# Fitting a helical minibinder to a surface of mixed charge and grease

A surface that scatters hydrophobic side chains among glutamates and lysines poses an awkward chemical problem. A binder has to cover the nonpolar carbon without stranding charged groups, which give up their water reluctantly. The target here, adenine phosphoribosyltransferase from a Thermoplasmata archaeon, offers such a site, and it is mostly helical.

Target sequence: MNTMVRSLLRESLENVPIVDKGGYQYFVHPLTDGANAIEPLLLEEVTLELMKESTFDCDKIVTVEAMGIPLATLLSHKTRKPFVIIRKRQYYLPGEVEITASTGYSKNNLYINGLEKGDRVIIVDDVLSTGGTLIQTIKTLKEVCQVDVREVHLIFNKHEHPEEIEAAIGMPINVMLNVKVVDGKVVEFTP

Starting minibinder, 64 residues: MSERYRRLLRRIAKNYFEAAKAYAKRGRKELVEDLFEYASNLPGIDKDSPEYKEFAKWYEEYLR

This is the structural model for those sequences.
Amino acid sequence: MNTMVRSLLRESLENVPIVDKGGYQYFVHPLTDGANAIEPLLLEEVTLELMKESTFDCDKIVTVEAMGIPLATLLSHKTRKPFVIIRKRQYYLPGEVEITASTGYSKNNLYINGLEKGDRVIIVDDVLSTGGTLIQTIKTLKEVCQVDVREVHLIFNKHEHPEEIEAAIGMPINVMLNVKVVDGKVVEFTP
Amino acid sequence: MSERYRRLLRRIAKNYFEAAKAYAKRGRKELVEDLFEYASNLPGIDKDSPEYKEFAKWYEEYLR
Repeated sequence: MNTMVRSLLRESLENVPIVDKGGYQYFVHPLTDGANAIEPLLLEEVTLELMKESTFDCDKIVTVEAMGIPLATLLSHKTRKPFVIIRKRQYYLPGEVEITASTGYSKNNLYINGLEKGDRVIIVDDVLSTGGTLIQTIKTLKEVCQVDVREVHLIFNKHEHPEEIEAAIGMPINVMLNVKVVDGKVVEFTP
Repeated sequence: MSERYRRLLRRIAKNYFEAAKAYAKRGRKELVEDLFEYASNLPGIDKDSPEYKEFAKWYEEYLR
């Protein structure tokens, strides 16, 4: 049987606000947006599902601010692994690494501190959308930080063709639910 | 406490048990112990439920 039947994660999607901006519809969810309260049992459920998928055989968990932080925090506590937050703020620390935006879209690049060459890392984050940030993050982690990226775990996938993102990063992406907005409703899909 | 909430806690306890089994296979005894402690301390957990009892019985055997 599907262990996600009647899950808190699926239930959390049933009445999420849908925002329409210029004909583009997106949902607002506690785990991706933090605009509504994040319920403790929802966090328990999703982090335990990740712990069923991975024993977190790593030196450090890596996430990106902001909405990866609640997930990484609880997983760090439960697995006794430290975690690193990739930040939008530059601190100019020795060894700081910049993740260059693939499009050059904004001055809000991402910055990595707290990793050492050879660290075995597992990435945990909330959602895959276009995948551009994930691609540049993985590339920078592997090529500049020279860390061993072992696994990538996301709660939601919104990308129509996540296999293209997997190809670009050279590794699988583990997702819990594939979701999109169709006619003002969140629906699950098979990519 | 609603019946829905009770069912959710039982599912969470089952998920703790599944994670504990995975970590036991990897020799991570300290995390197995933590997972049982977290499950046993869930506010409102029904320790007479089959899900909890199955985990507790397994955990007793695991500690031997």

Every structure and binding outcome below is a computational prediction, with no measurement behind it. Each variant is built on the best design so far, the incumbent, and compared with it. The first incumbent is the starting design, which has no reliably predicted binding mode.

## 1. Ala19→Pro and Tyr38→Leu

This variant changes binder Ala19→Pro in helix 1 and Tyr38→Leu in helix 2, and the verdict is that it should destabilize binding. Neither design docks convincingly, so there are no contacts to compare. Proline lacks the backbone NH that a helix needs, making it a plausible culprit, though the lost aromatic ring could also matter.

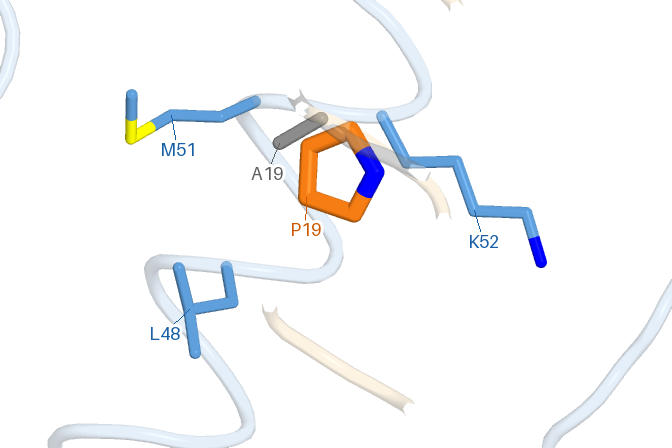
Ala19→Pro with target Leu48, Met51 and Lys52; close-ups show the old side chain in gray, the new one in orange and target residues in blue. The close-ups each come from a single predicted structure, whose polar contacts are dashed; the text counts only contacts that most of the models share.

## 2. Leu8→Lys and Leu35→Val

The Leu8→Lys, Leu35→Val variant looks like a worse binder than the incumbent in the prediction. Its placement stays uncertain, leaving only general chemistry to go on. Binder helix 1 trades a hydrophobe for a charge, while helix 2 gets a shorter, β-branched residue that is less comfortable in a helix.

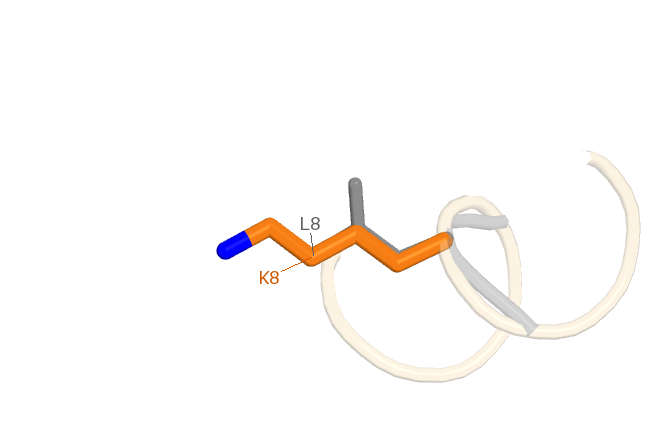
Leu8→Lys, with the old binder overlaid on the new pose and no target residue near enough to draw.

## 3. Arg4→Met and Ile12→Asp

For Arg4→Met with Ile12→Asp, both in binder helix 1, the computed call is weakened binding. Again there is no trustworthy pose to explain it. Removing an arginine and adding an aspartate makes the helix less positive, which may suit a glutamate-rich site poorly.

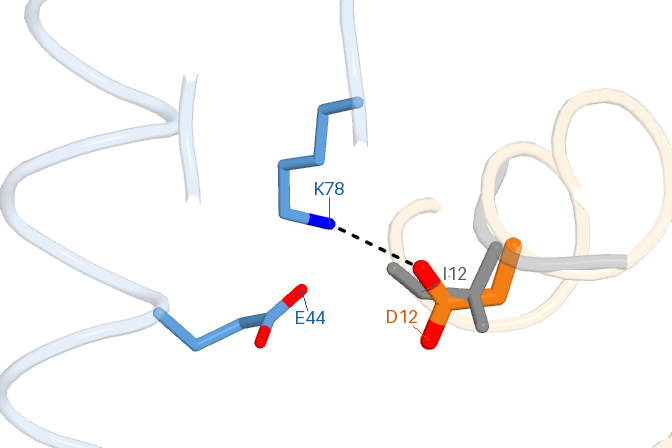
Ile12→Asp with target Glu44 and Lys78, the old binder superposed on the new pose.

## 4. Leu8→Val and Tyr23→Glu

Next come Leu8→Val and Tyr23→Glu in binder helix 1, and the predicted verdict is detrimental. Both reduce hydrophobic bulk, and the glutamate adds a charge that is costly to bury. With docking unresolved before and after, the cause remains open.

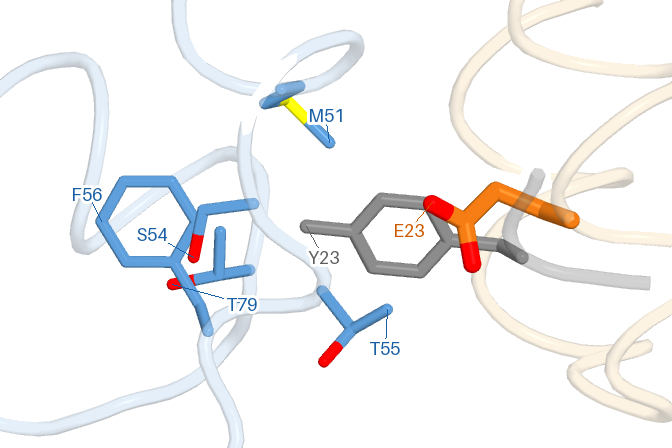
Tyr23→Glu with target Met51, Ser54, Thr55, Phe56 and Thr79.

## 5. Asn15→Asp and Tyr16→Met

The changes are Asn15→Asp and Tyr16→Met, midway along binder helix 1, and they are expected to destabilize binding. A neutral amide becomes an acid, and its neighbor loses both ring and hydroxyl. No dependable interface shows which matters more, and the starting design remains the incumbent.

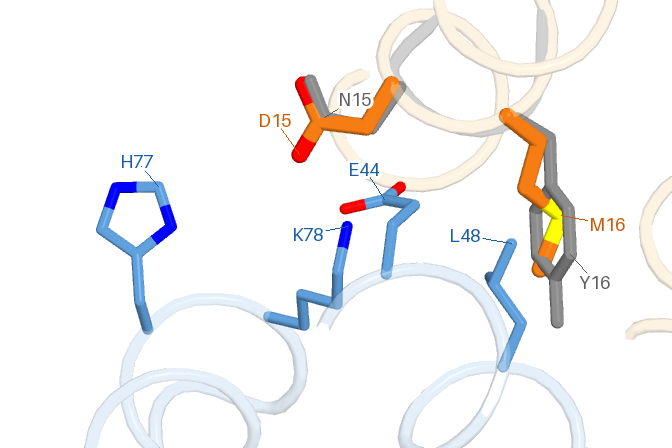
Asn15→Asp and Tyr16→Met with target Glu44, Leu48, His77 and Lys78, the old binder overlaid on the new pose.

## 6. Leu31→Gln and Leu42→Tyr

The Leu31→Gln, Leu42→Tyr variant is modelled as a better binder than the incumbent. A credible pose now appears. Binder Tyr42, in the loop after helix 2, lies against target Leu41 and Glu44, while Gln31 in helix 2 makes no consistent contact.

Tyrosine seems apt here, offering a ring for the leucine and a polar tip that tolerates a neighboring acid. Gln31 could still help indirectly, so the credit is shared. Both substitutions carry forward.

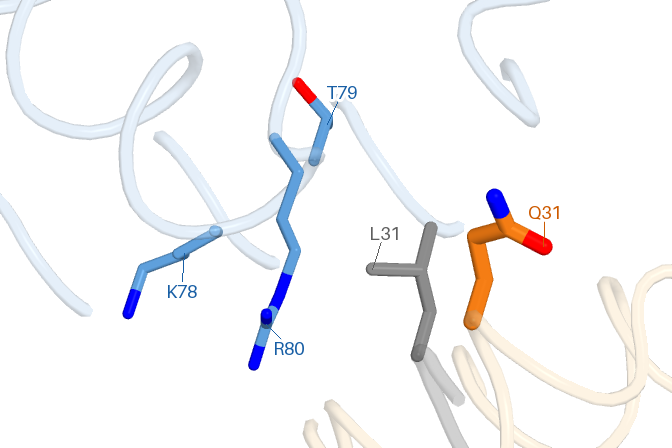
Leu31→Gln with target Lys78, Thr79 and Arg80.

## 7. Asn15→Val and Tyr16→Leu

With Asn15→Val and Tyr16→Leu in binder helix 1, the call is greatly weakened predicted binding. In the incumbent, Asn15 touches target Leu48 and Lys52 and hydrogen-bonds to the lysine. Tyr16 rests on target Glu44 and Leu48 while hydrogen-bonding to Glu44 and Lys78.

Neither replacement can make those bonds, and the pose becomes unreliable. Tyr16 looks especially hard to replace because it serves the site's nonpolar and charged parts at once, although this pair does not isolate it.

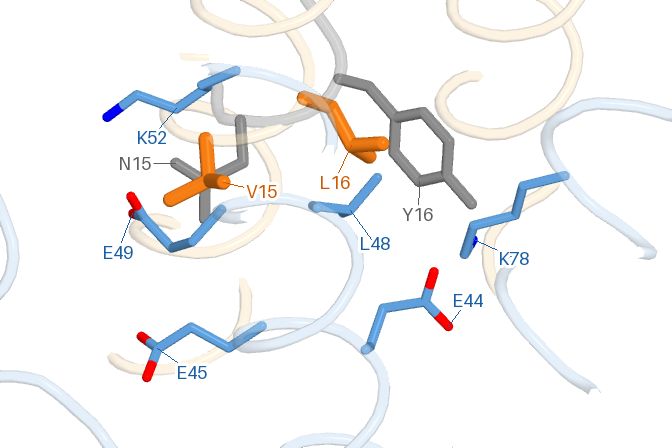
Asn15→Val and Tyr16→Leu with target Glu44, Glu45, Leu48, Glu49, Lys52 and Lys78.

## 8. Tyr38→Lys and Tyr42→Phe

Trying Tyr38→Lys with Tyr42→Phe in the binder gives a detrimental predicted verdict. Tyr38 leans on target Lys78 and hydrogen-bonds to the backbone of His77. Lys38 touches His77 but brings a positive charge close to target Arg80, and binder Asp34 loses its contact with that arginine.

Phe42 keeps the contacts with target Leu41 and Glu44. Repulsion at position 38 is the more visible problem, but the missing hydroxyl at 42 may contribute.

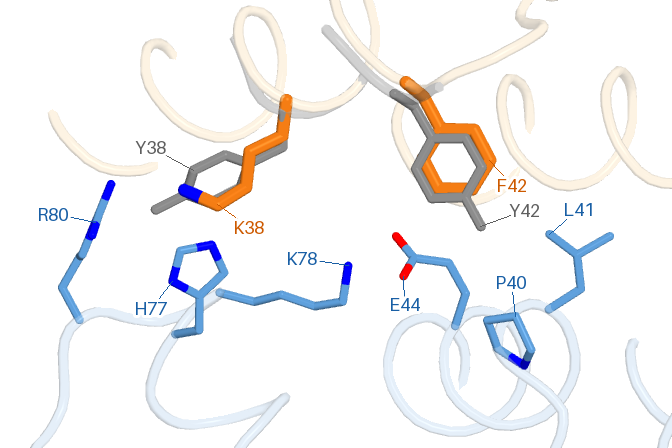
Tyr38→Lys and Tyr42→Phe with target Pro40, Leu41, Glu44, His77, Lys78 and Arg80.

## 9. Tyr23→Arg and Arg28→Gln

Here the binder takes Tyr23→Arg in helix 1 and Arg28→Gln in the following loop, and the modelled effect on binding is destabilizing. The incumbent's Tyr23 covers target Met51 and Thr55 and hydrogen-bonds to the Thr55 backbone. Arg28 sits near a like charge, target Lys81.

Glutamine ought to relieve that repulsion, yet the variant has no settled pose. Perhaps a long, charged arginine fits poorly beside Met51, or position 28 benefits from some positive charge.

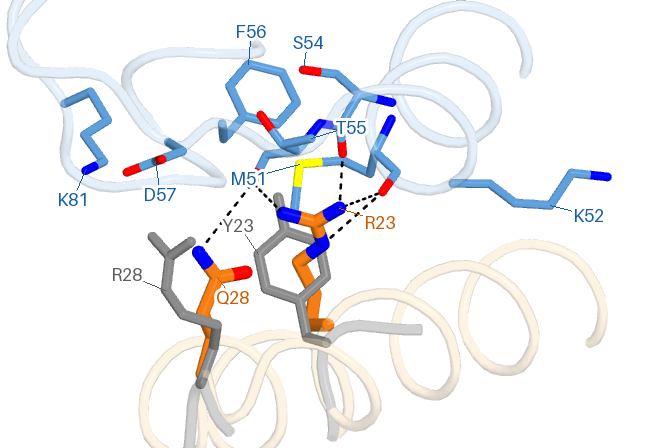
Tyr23→Arg and Arg28→Gln with target Met51, Ser54, Thr55, Asp57 and Lys81 among the residues drawn.

## 10. Glu37→Gln and Tyr38→Val

The Glu37→Gln, Tyr38→Val variant is predicted to be a much worse binder than the incumbent. Both sites are in binder helix 2, where Glu37 has no lasting target contact and Tyr38 engages target His77 and Lys78. Convincing docking disappears. Valine is probably too short to replace the ring, though the lost negative charge may also count near this basic patch.

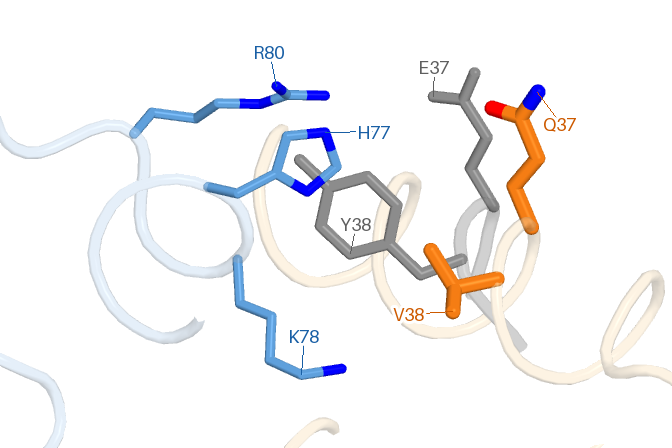
Tyr38→Val and Glu37→Gln with target His77, Lys78 and Arg80.

## 11. Arg28→Lys and Tyr38→Phe

For the binder substitutions Arg28→Lys and Tyr38→Phe, the computed call is improved binding. Where Arg28 sat near target Lys81, Lys28 contacts Thr55 and forms a salt bridge with Asp57. The same positive charge now has a complementary partner.

Phe38 gives up the backbone hydrogen bond but lies against both target His77 and Lys78. That suggests the ring matters more than the hydroxyl, although the new salt bridge could mask a cost. This becomes the incumbent.

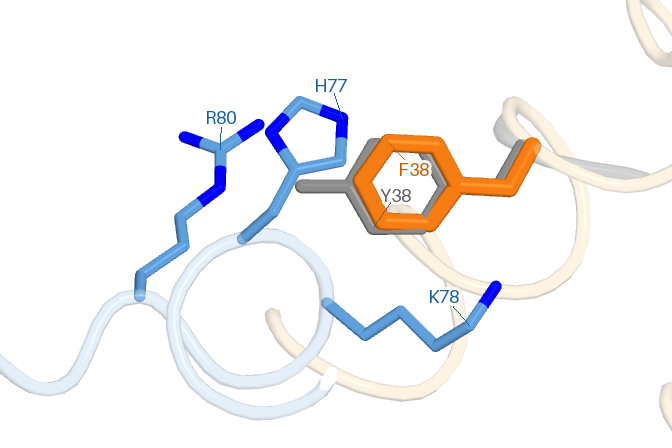
Tyr38→Phe with target His77, Lys78 and Arg80.

## 12. Asn15→Leu and Leu63→Arg

Asn15→Leu in binder helix 1 comes with Leu63→Arg in helix 3, and the predicted verdict is beneficial. Asn15 touched target Leu48 and hydrogen-bonded to Lys52. Leu15 spreads across Glu45, Leu48 and Glu49, and binder Glu18 gains a salt bridge to Lys52. Position 63 has no steady contact in either form.

Glutamates have nonpolar stems, which leucine can apparently cover. The valine in variant 7 had less reach, favored helices less and came with the loss of Tyr16. Both new substitutions are kept.

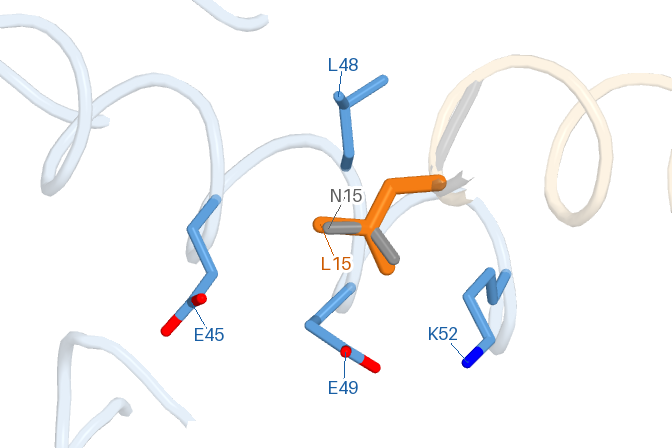
Asn15→Leu with target Glu45, Leu48, Glu49 and Lys52.

## 13. Leu35→Gln and Phe38→Leu

The changes are Leu35→Gln and Phe38→Leu in binder helix 2, and the verdict is strongly destabilizing for predicted binding. Leu35 had met target Met51, and Phe38 had covered His77 and Lys78. The variant cannot be placed with confidence. One hydrophobic contact turns polar while another loses its flat ring, and either could be responsible. Every nonaromatic residue tried at 38 has appeared in a losing variant.

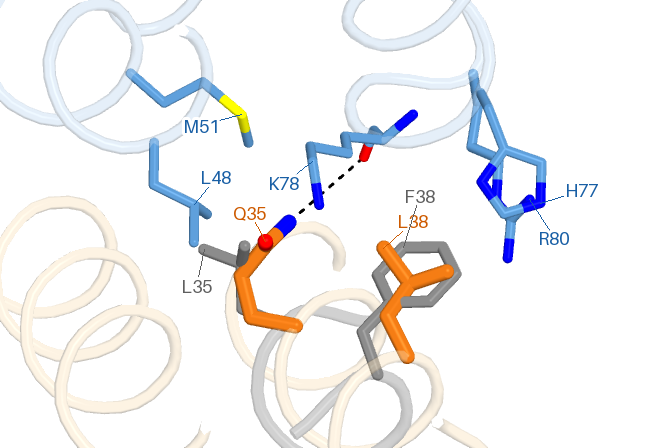
Phe38→Leu and Leu35→Gln with target Leu48, Met51, His77, Lys78 and Arg80.

## 14. Tyr23→Ala and Tyr52→Phe

The Tyr23→Ala, Tyr52→Phe variant looks like a far better binder than the incumbent in the prediction. Binder Tyr23 had contacted target Met51, Ser54 and Thr55, with hydrogen bonds to the backbone of the last two. Ala23 only grazes Thr55. Binder position 52, in helix 3, makes no regular target contact before or after.

The gains appear elsewhere: binder Leu9 reaches target Leu41, Lys28 settles against Asp57, and Gln31 meets Met51. Removing a bulky ring may let the binder seat better, which the larger, charged glutamate and arginine tried earlier might not allow. Phe52 could also help through the fold. Both carry forward.

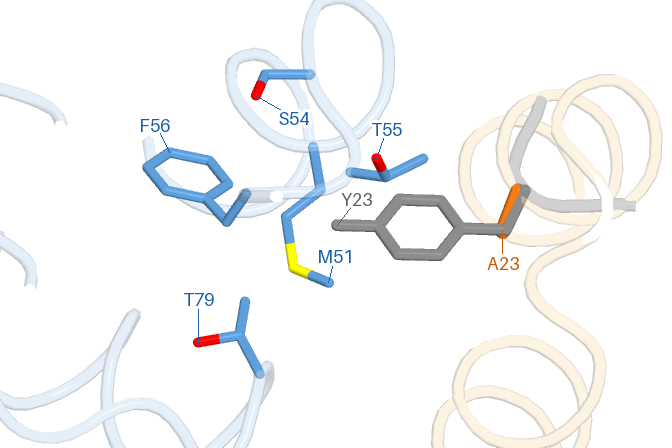
Tyr23→Ala with target Met51, Ser54, Thr55, Phe56 and Thr79.

## 15. Ile12→Ala and Tyr42→Phe

With Ile12→Ala and Tyr42→Phe in the binder, the call is sharply weakened predicted binding. Ile12 in helix 1 lies across target Glu44 and Glu45, whereas Ala12 merely brushes Leu41 and Leu48. Phe42 retains the tyrosine's contacts with Leu41 and Glu44.

Lost bulk at 12 is the likelier explanation. However, Phe42 has now appeared in two losing variants, so it cannot be assumed harmless. The incumbent stands.

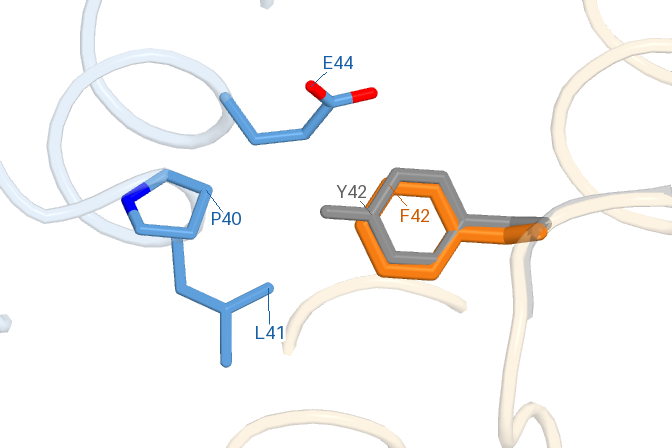
Tyr42→Phe with target Pro40, Leu41 and Glu44.

## The best design and what the target wants

Variant 14 is the overall best, with a confidently modelled interface and far better predicted binding than the start. It carries Asn15→Leu, Tyr23→Ala, Arg28→Lys, Leu31→Gln, Tyr38→Phe, Leu42→Tyr, Tyr52→Phe and Leu63→Arg.

Final sequence: MSERYRRLLRRIAKLYFEAAKAAAKRGKKEQVEDLFEFASNYPGIDKDSPEFKEFAKWYEEYRR

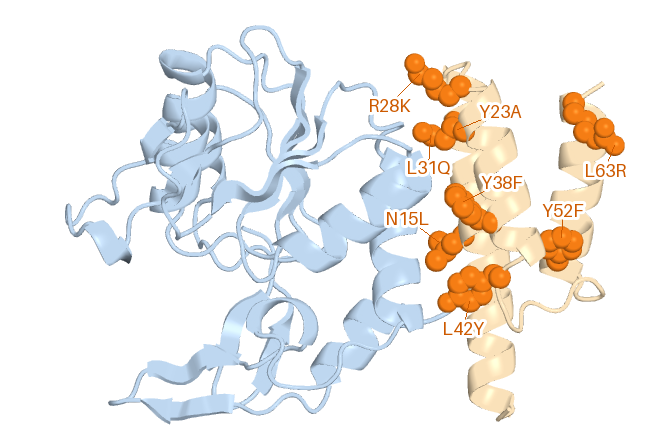
The final complex, with the target in pale blue, the binder in pale orange and side chains that differ from the start as orange spheres.

The predictions favor a hydrophobic stripe along the target's helical face. Binder Tyr5, Leu8, Leu9 and Tyr42 gather around target Leu41. Binder Ile12 and Leu15 supply aliphatic bulk over the stretch from target Glu44 to Glu49, and binder Ala19, Gln31 and Leu35 meet target Met51. Tyrosine suits binder position 16, where it hydrogen-bonds to target Glu44 and Lys78, and an aromatic ring suits 38, against target His77 and Lys78.

Around that stripe, the models favor complementary charges. Binder Arg4 and Arg11 pair with target Glu11, binder Glu18 with target Lys52, binder Lys28 with target Asp57, and binder Asp34 with target Arg80.

Since all substitutions came in pairs, the cautions are inferences. The predictions favor keeping binder position 23 small and uncharged and retaining tyrosine at 42. They argue against proline within helix 1, positive charge near target Arg80, and shrinking or adding polarity to the hydrophobic side chains at binder positions 8, 12, 35 and 38.